The target is an HPt domain-containing protein from Cytophagales: MLQLTNINYQMVLEMAEGEKDFEIELLEAIVNSVIDLRNKYVEGILGQNEEMIMQARHKIKPTLSLFGLEKLSSVIEEGKIILGENNMIGPETDRHKTEFIEAVEDLIEEINQIDK

Starting antibody Fv, with VH and VL each numbered sequentially: VH: QVQLQESGPGLVKPSETLSLTCTVSGGYISDYVWSWIRQPPGKGLEWIGYITFSGRTYYNPSLKSRVTISVDTAKNQFSLNLNSVTAADTAVYYCARLSDYFYEDYGNALFIDVWGQGTPVTVSS VL: DIVMTQSPLSLPVTPGEPASMSCRSSQSKGIVKRKQPADWYLQKPGQSPQLLIYLTSVLASGVSDRFSGSGSGTNFTLKISRVEAEDVGVYYCMQNRSRTLTFGPGTKVDIK

The predicted pose of the binder on its target:
């Protein structure tokens, strides 16, 4: 029915094994994890805190691969170069921060289109 | 102090395109989100749309098919084009600067921290 | 789509007395419900709107501490502890939800 491009919904369905309540729990957990990622990542950029950003990347890594969050993964990988080359300041960092936030929000909005 | 000034024609004929420009002074257009809002005579505020630093645009669904917002960084300006206007588009048009923040348990929160002076636009034959 | 309502639509006030107005937003749909703050704007007669309160309760720079905001869930309140003549105008609440901005219809405050 819905064309999902920010998440591999089939992997969610397979893990849920036909249990709608568990599917909803998985989707809520994914959203909570990416919200935590967003907050820590942006806070880390604004405070020039490389360790906070690295920890946020490490924490989200299993979620990215388990549920096929390839668009968000791609933006995070670009951020490793951009943030390093710009010392986490300036217009390229600001553009990346905006693109990262947009990728997280695209995912959350897409998940919220899934029927309960 | 950052200041925003709208400019453009005050009278537009039905079916034509309304074009407005907002000039940003006292600051740069980077690092912020820029928006257009309108207010029909005697009525409330209606958000039209905004453009982010990345160049993405978001529009009021009721207007989305007719609206284009763009940025000219060299001129420190952003613009509104509203196609196929009717009398219902008569309003005072404001440009605005949006500031963002993130609250741990909430979504992206945008608030309007600077408003332009407003420019009246009448759509009439 | 968000539906925003405000009550009352017209609020006559007496200088020196407290005043209160409310704003309600519709419940979000979807699997994950997110709490959203509300902002308040004042448009004085003949002027552009100005920010009073953001994040539900944070006063904007230069705004008198006679103003306060609060809220929970989908219900938000703006209070004025002691009304002054300069407080007349229309008070709009606003939310950003799903990357769209929605204003309430406004509460018109007049001295009576």
């Amino acid at each position: 029915m819905l064309q999902l491009t920010n998440i591999n919904y089939q992997m969610v369905l397979e893990m849920a094994e036909g249990e709608k309540d568990f599917e909803i729990e998985l989707l809520e957990a994914i959203v909570n994890s990416v919200i935590d990622l967003r907050n820590k990542y942006v806070e880390g950029i604004l405070g020039q805190n490389e360790e906070m950003i690295m920890q946020a990347r490490h924490k989200i890594k299993p979620t990215l691969s388990l549920f096929g969050l390839e668009k968000l993964s791609s933006v995070i990988e670009e951020g490793k170069i951009i943030l390093g080359e710009n010392n986490m300041i300036g217009p390229e960092t600001d553009r990346h921060k905006t693109e990262f936030i947009e990728a997280v929000e695209d995912l959350i909005e897409e998940i919220n289109q899934i029927d309960k | 102090q950052v200041q925003l000034q709208e400019s453009g024609p005050g009278l537009v004929k039905p079916s034509e395109t309304l074009s407005l420009t907002c000039t940003v002074s006292g600051g740069y257009i980077s690092d912020y989100v820029w928006s257009w809002i309108r207010q029909p005579p005697g009525k409330g505020l209606e958000w039209i749309g905004y453009i982010t630093f990345s160049g993405r645009t978001y529009y009021n669904p009721s207007l989305k098919s007719r609206v284009t917002i763009s940025v000219d960084t060299a001129k420190n300006q952003f613009s509104l084009n509203l196609n196929s206007v009717t009398a219902a588009d008569t309003a005072v048009y404001y440009c605005a600067r949006l500031s963002d923040y993130f609250y741990e348990d909430y979504g992206n929160a945008l608030f309007i921290d600077v408003w332009g002076q407003g420019t009246p636009v009448t759509v009439s034959s | 789509d968000i539906v925003m309502t405000q009550s009352p639509l017209s609020l006559p006030v007496t200088p020196g007395e407290p005043a209160s107005m409310s704003c309600r937003s519709s419940q979000s749909k979807g699997i994950v419900k997110r709490k959203q703050p509300a902002d308040w704007y004042l448009q004085k007669p003949g002027q552009s709107p100005q920010l009073l309160i953001y994040l539900t309760s944070v006063l904007a720079s230069g705004v008198s501490d006679r103003f306060s905001g609060s809220g929970s869930g989908t219900n938000f309140t703006l209070k004025i502890s002691r009304v002054e003549a300069e407080d007349v105008g229309v008070y709009y609440c606003m939310q950003n939800r799903s990357r769209t901005l929605t204003f309430g219809p406004g509460t018109k405050v007049d001295i009576k």

None of these binders was made or assayed; all structures and binding effects are predictions.

## Trial 1

Is VH F102H + VL R34P + VL R99N positive, negative or null for affinity?

Prediction: Strongly negative, most likely, so the starting design remains the baseline. Originally, VH F102 rests against target V42, while the arginines form salt bridges with target E105, D106 and E109. Losing those bridges may hurt, but the variant cannot be placed reliably on the target.

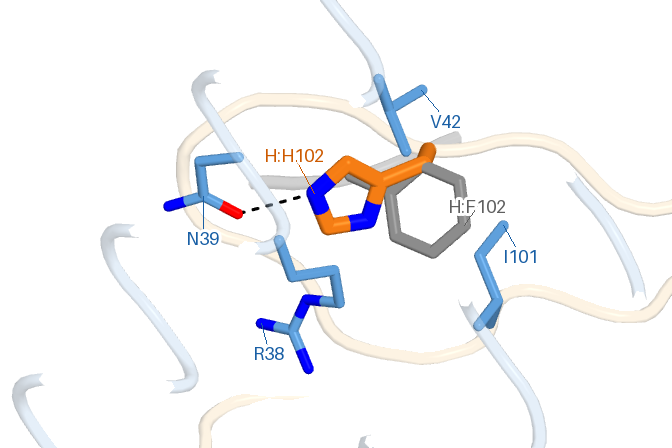
VH F102H appears with the old side chain gray, the new one orange, and target R38, N39, V42 and I101 blue. In every panel, a dashed line is a polar contact in that particular model; a bond that most other predictions lack is treated as absent in the text.

## Trial 2

I need a binder at least as good as the baseline. Does VH T52S clear that bar?

Prediction: Yes, by far, and it becomes the baseline. Both side chains hydrogen-bond to target E102. Removing the methyl group may let neighbors settle: VH Y58 gains a hydrogen bond to target E102 and VH S54 a backbone bond to target R95, although VH R56 loses its salt bridge to target E102.

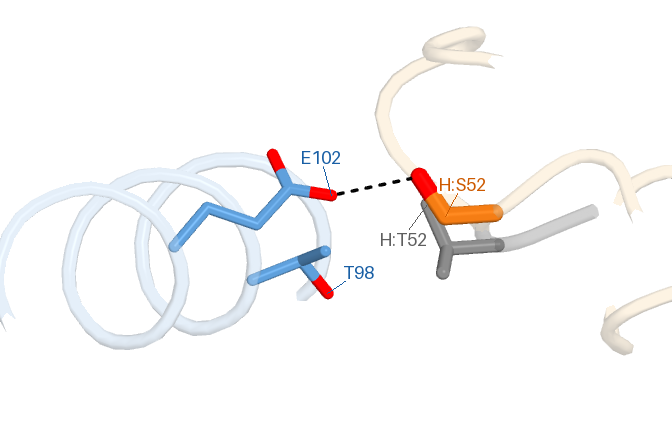
VH T52S is shown with target T98 and E102.

## Trial 3

Should I prioritize making VH V33H + VH F102L + VL G30N?

Prediction: Yes; modelled binding rises, and all three edits carry forward. The leucine keeps target R38 and V42 but releases N39, the asparagine sits more fully against target N112, and the histidine grazes target T98. Elsewhere, VH D31 gains a salt bridge to target K97. No single edit can be credited.

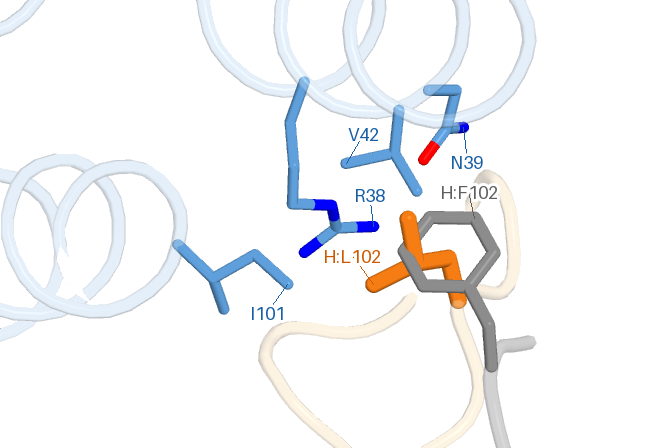
VH F102L is shown with target R38, N39 and V42.

## Trial 4

If VH D31N + VH S99G + VL R34L were the only differences from the baseline, would binding remain the same?

Prediction: No, it should increase, making this the baseline. The arginine touched target I35; leucine covers target V31, I35 and I108, plausibly suiting this nonpolar patch better. VH N31 gives up the bridge to target K97 but removes a negative charge beside target D94. VH position 99 makes no lasting contact either way.

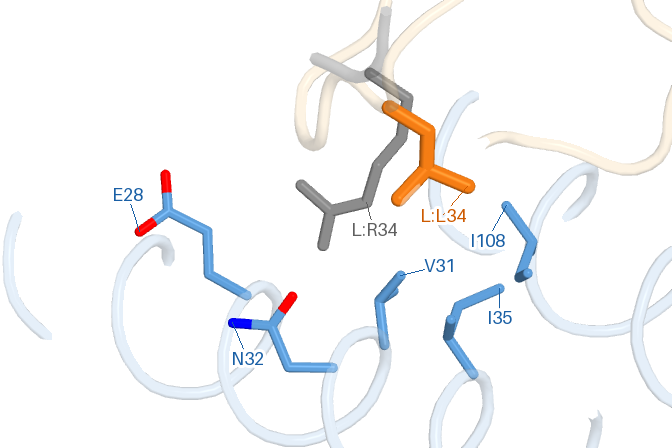
VL R34L is shown with target V31, I35 and I108.

## Trial 5

How should VL N30A + VL V32I + VL K33W rank against the baseline?

Prediction: Below it in computed binding, so the baseline stays. Alanine still meets target N112, and isoleucine keeps valine's contacts. Tryptophan removes a positive charge near target K116 but finds no steady partner. VL L34 loses target V31, yet backbone bonds form elsewhere, so the contacts do not clearly explain the decline.

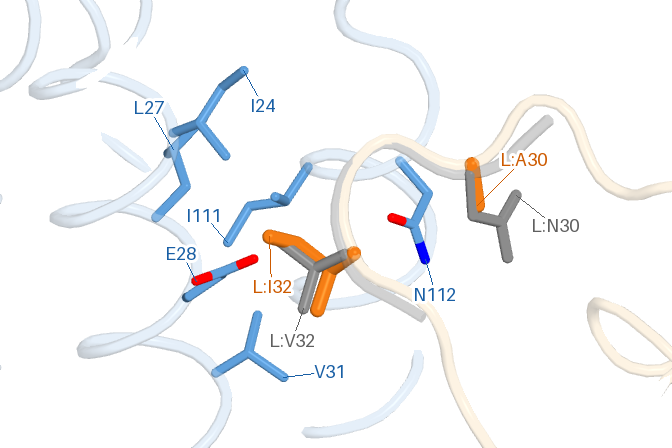
VL V32I + VL N30A is shown with target L27, E28, V31 and N112.

## Trial 6

Would you rate VH R56K + VH Y103D + VL N30Y positive, negative or null for affinity?

Prediction: Sharply negative, most likely; the edits are dropped. Lysine preserves the salt bridge to target D106 but not arginine's packing against target E102, and VH Y58 loses its hydrogen bond there. A looser hold on that glutamate may contribute. The aspartate only brushes target R38, and the new tyrosine retains target N112.

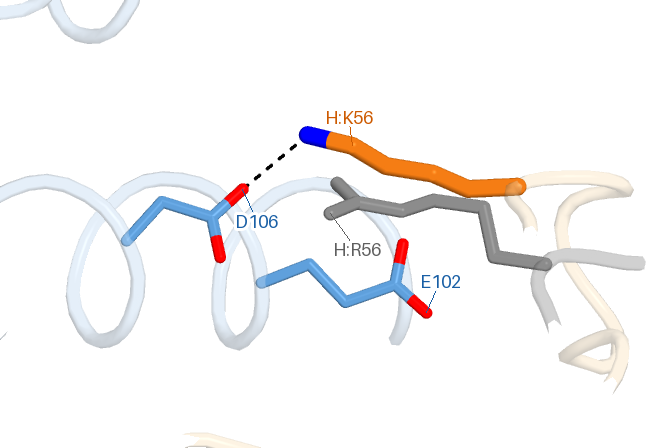
VH R56K is shown with target E102 and D106.

## Trial 7

Does VH F53P + VL I31V + VL S98Q at least match the baseline?

Prediction: No, expected binding falls short, and the baseline holds. Proline keeps target T98 but loses D94 and R95, including a backbone hydrogen bond. The shorter valine no longer lies against target I111, N112 or K116, and glutamine scarcely reaches target E109, which serine contacted. Thinner packing is a plausible cause.

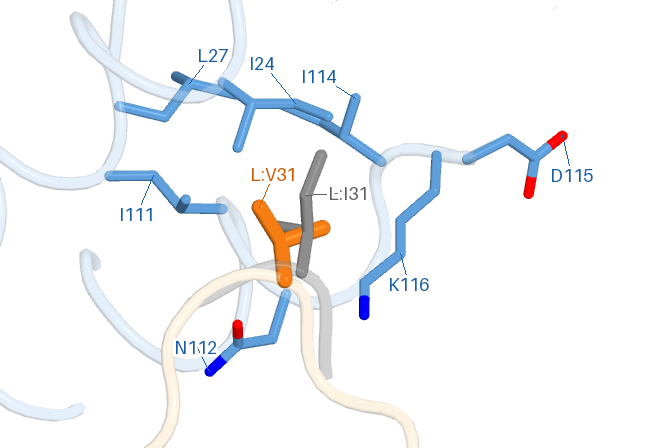
VL I31V is shown with target I24, I111, N112 and I114.

## Trial 8

Does VH S52N + VH F53T + VL L34I deserve priority for synthesis?

Prediction: No, keep the baseline; modelled binding falls. Isoleucine covers the same patch as leucine, while threonine trades the ring's broad packing for a hydrogen bond to target T98. Asparagine still bonds to target E102, but VH S54 no longer does, suggesting a disturbed loop.

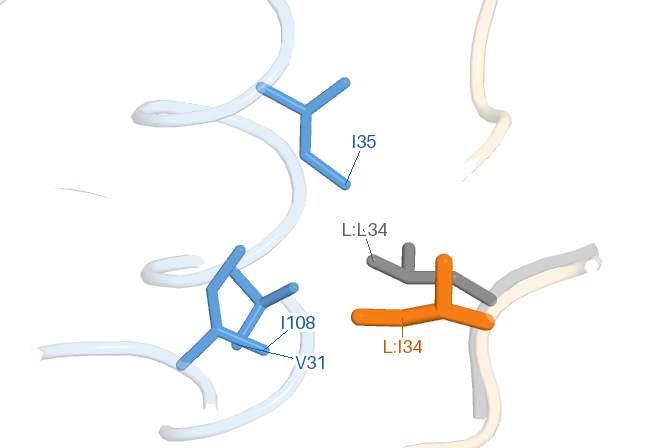
VL L34I is shown with target V31, I35 and I108.

## Trial 9

With VH N108Y as the only change, would binding stay the same?

Prediction: No, it should decrease, so asparagine stays. Tyrosine leans on target I101 and E105 but forfeits asparagine's hydrogen bonds to target R38 and E105. VH E104 and VH Y106 also lose backbone bonds to target N39 and R38, respectively. The bulky ring may displace the loop.

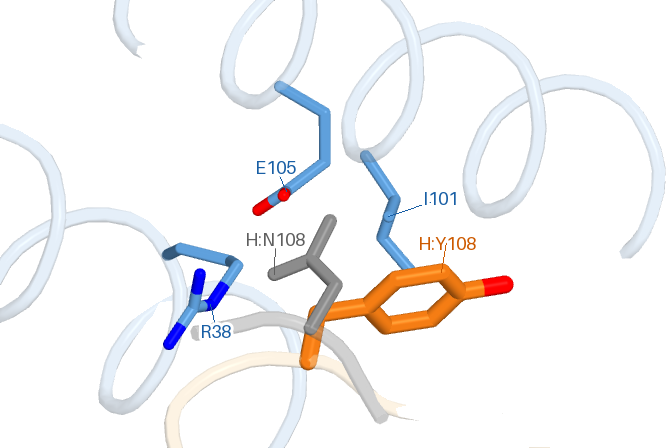
VH N108Y is shown with target R38, I101 and E105.

## Trial 10

Where does VH Y28S + VH F53V + VL S98L rank against the baseline?

Prediction: Above it in computed binding, and it takes over. Valine retains target D94 and T98 but releases R95, which now forms a backbone bond with VH S54. Leucine adds target E105 to serine's contact with target E109, perhaps lying along their methylene groups. VH position 28 has no steady contact before or after. The individual contributions are unresolved.

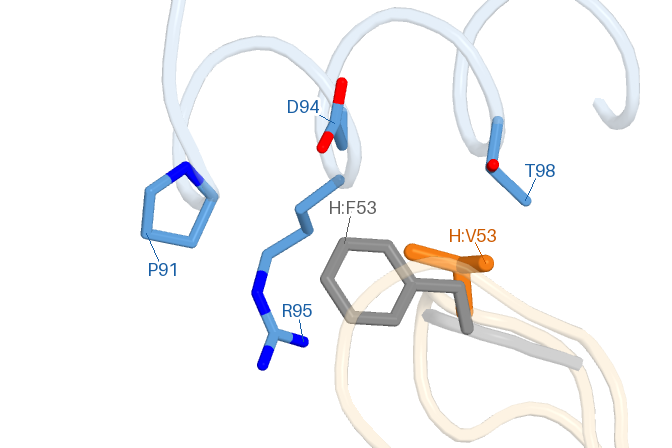
VH F53V is shown with target D94, R95 and T98.

## Trial 11

Is the affinity effect of VH N31E + VH S52N + VH Y58P positive, negative or null?

Prediction: Negative, most likely; the baseline stands. Proline removes tyrosine's hydrogen bond and packing with target E102, a plausible cost even though VH N52 keeps its own bond there. The new glutamate skims target D94, as its predecessor did.

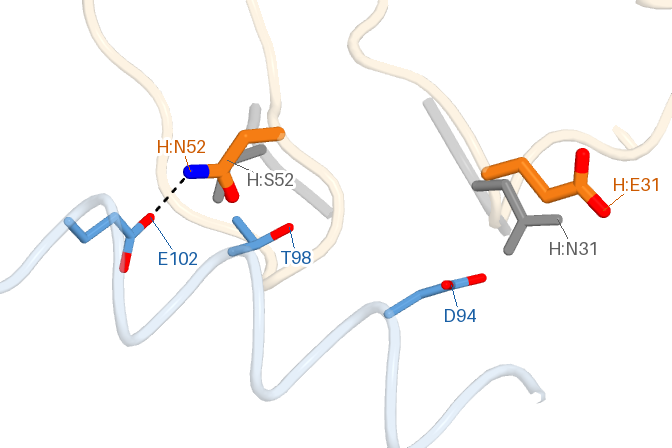
VH S52N + VH N31E is shown with target D94, T98 and E102.

## Trial 12

Is VH V53A + VH Y58E + VH Y106L at least as good as the baseline?

Prediction: No, expected binding falls far short, and the edits are discarded. Alanine loses target D94. Glutamate loses tyrosine's hold on target E102 and may be repelled by it. Leucine preserves the backbone bond to target R38.

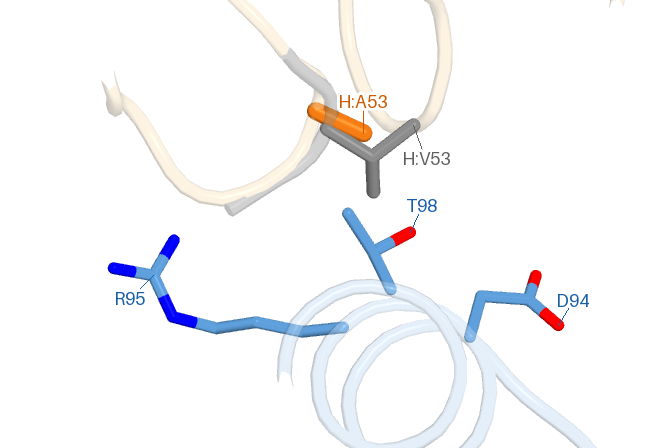
VH V53A is shown with target D94, R95 and T98.

## Trial 13

Should I prioritize VH S52I + VH V53R + VH R56H?

Prediction: No, stay with the baseline; modelled binding falls steeply. Isoleucine lacks the hydroxyl that bonded to target E102, arginine may crowd valine's place beside target D94 and T98, and histidine is unlikely to sustain the bridge to target D106. Without a dependable structure, these explanations are tentative.

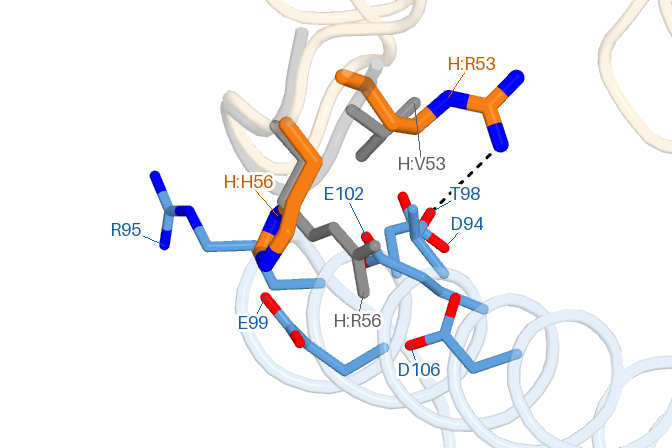
VH R56H + VH V53R is shown with target D94, T98, E102 and D106.

## Trial 14

Would binding be unchanged by VH H33S + VH D105N + VL L98I?

Prediction: No, it should decrease greatly, so the baseline remains. Isoleucine contacts target I108 instead of E105 and E109, perhaps because it branches closer to the backbone. The VH edits alter only glancing contacts of their own, but VH L102 loses target I101 and VH E104 its backbone bond to target R38.

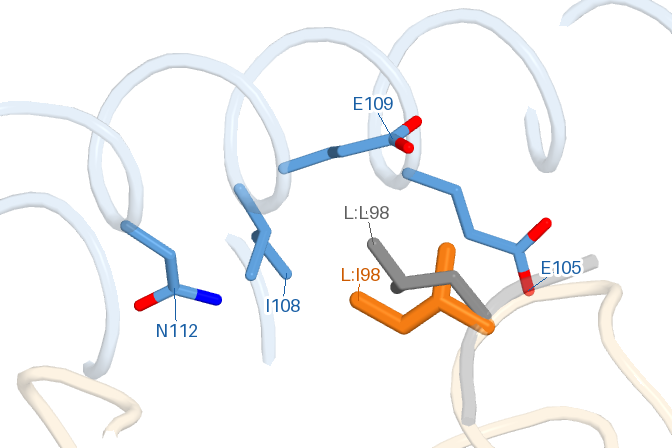
VL L98I is shown with target E105, I108 and E109.

## Trial 15

How does VL N30W rank against the baseline?

Prediction: About level in computed binding, and it is not adopted. Both residues rest against target N112. Despite some added contacts elsewhere, the larger ring finds no new partner itself, which may explain the tie.

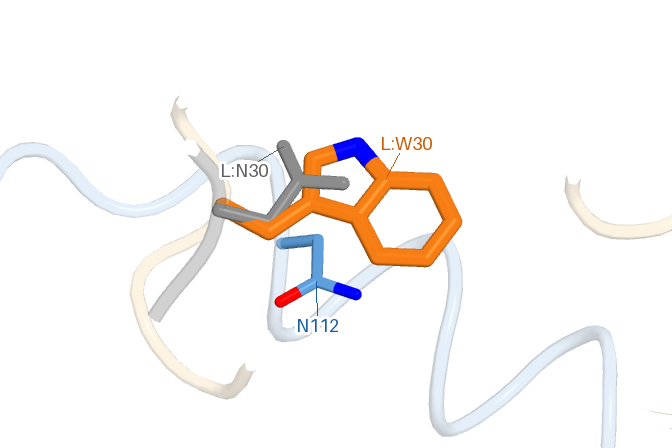
VL N30W is shown with target N112.

## Trial 16

Would VH V53L + VH Y106V + VL I31K be positive, negative or null for affinity?

Prediction: Negative, most likely, leaving the baseline unchanged. Leucine adds target R95, and valine keeps the backbone bond to target R38. Lysine retains target I114 but loses L27 and K116; its charge probably suits this largely nonpolar site poorly.

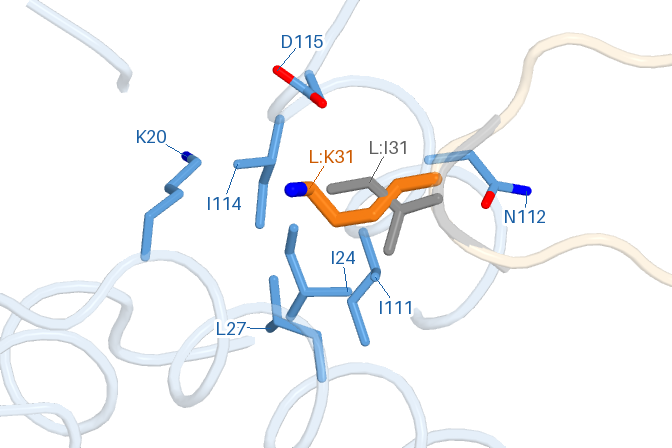
VL I31K is shown with target I24, L27 and I114.

## The resulting design

The best design is that of trial 10, predicted to bind far better than the start. It carries VH Y28S + D31N + V33H + T52S + F53V + S99G + F102L and VL G30N + R34L + S98L.

Final sequence: VH: QVQLQESGPGLVKPSETLSLTCTVSGGSISNYHWSWIRQPPGKGLEWIGYISVSGRTYYNPSLKSRVTISVDTAKNQFSLNLNSVTAADTAVYYCARLGDYLYEDYGNALFIDVWGQGTPVTVSS VL: DIVMTQSPLSLPVTPGEPASMSCRSSQSKNIVKLKQPADWYLQKPGQSPQLLIYLTSVLASGVSDRFSGSGSGTNFTLKISRVEAEDVGVYYCMQNRLRTLTFGPGTKVDIK

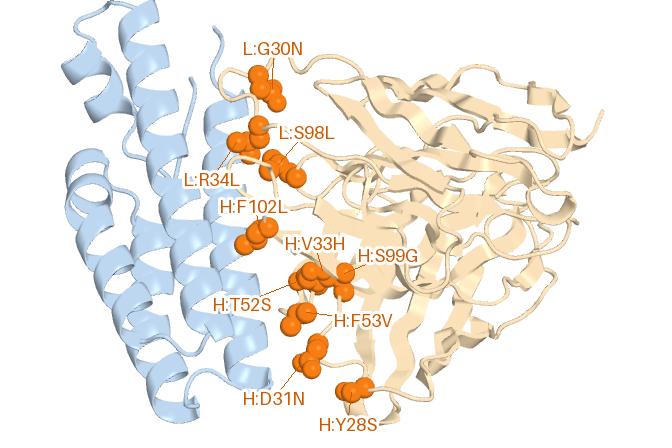
The final complex shows the target in pale blue and the binder in pale orange, with changed side chains as orange spheres.

## What this target wants

The predictions favor hydroxyl groups around target E102, supplied by VH S52, S54 and Y58, with VH R56 and VL R99 pairing with the acidic stretch of target E105, D106 and E109. Serine at VH 52 is the only improvement isolated by a single edit.

They also favor aliphatic packing, though this evidence comes from combined edits: VH V53 at target T98, VH L102 at target V42 and I101, VL I31 at target L27 and I114, VL L34 at target I35, and VL L98 along target E105 and E109. VH E104 and Y106 add backbone bonds around target R38 and N39.

The predictions argue against tyrosine at VH 108 and, less directly, against enlarging VH S52, replacing VH R56 or Y58, or shortening or charging VL I31. Extra bulk at VL 30 brings no predicted benefit.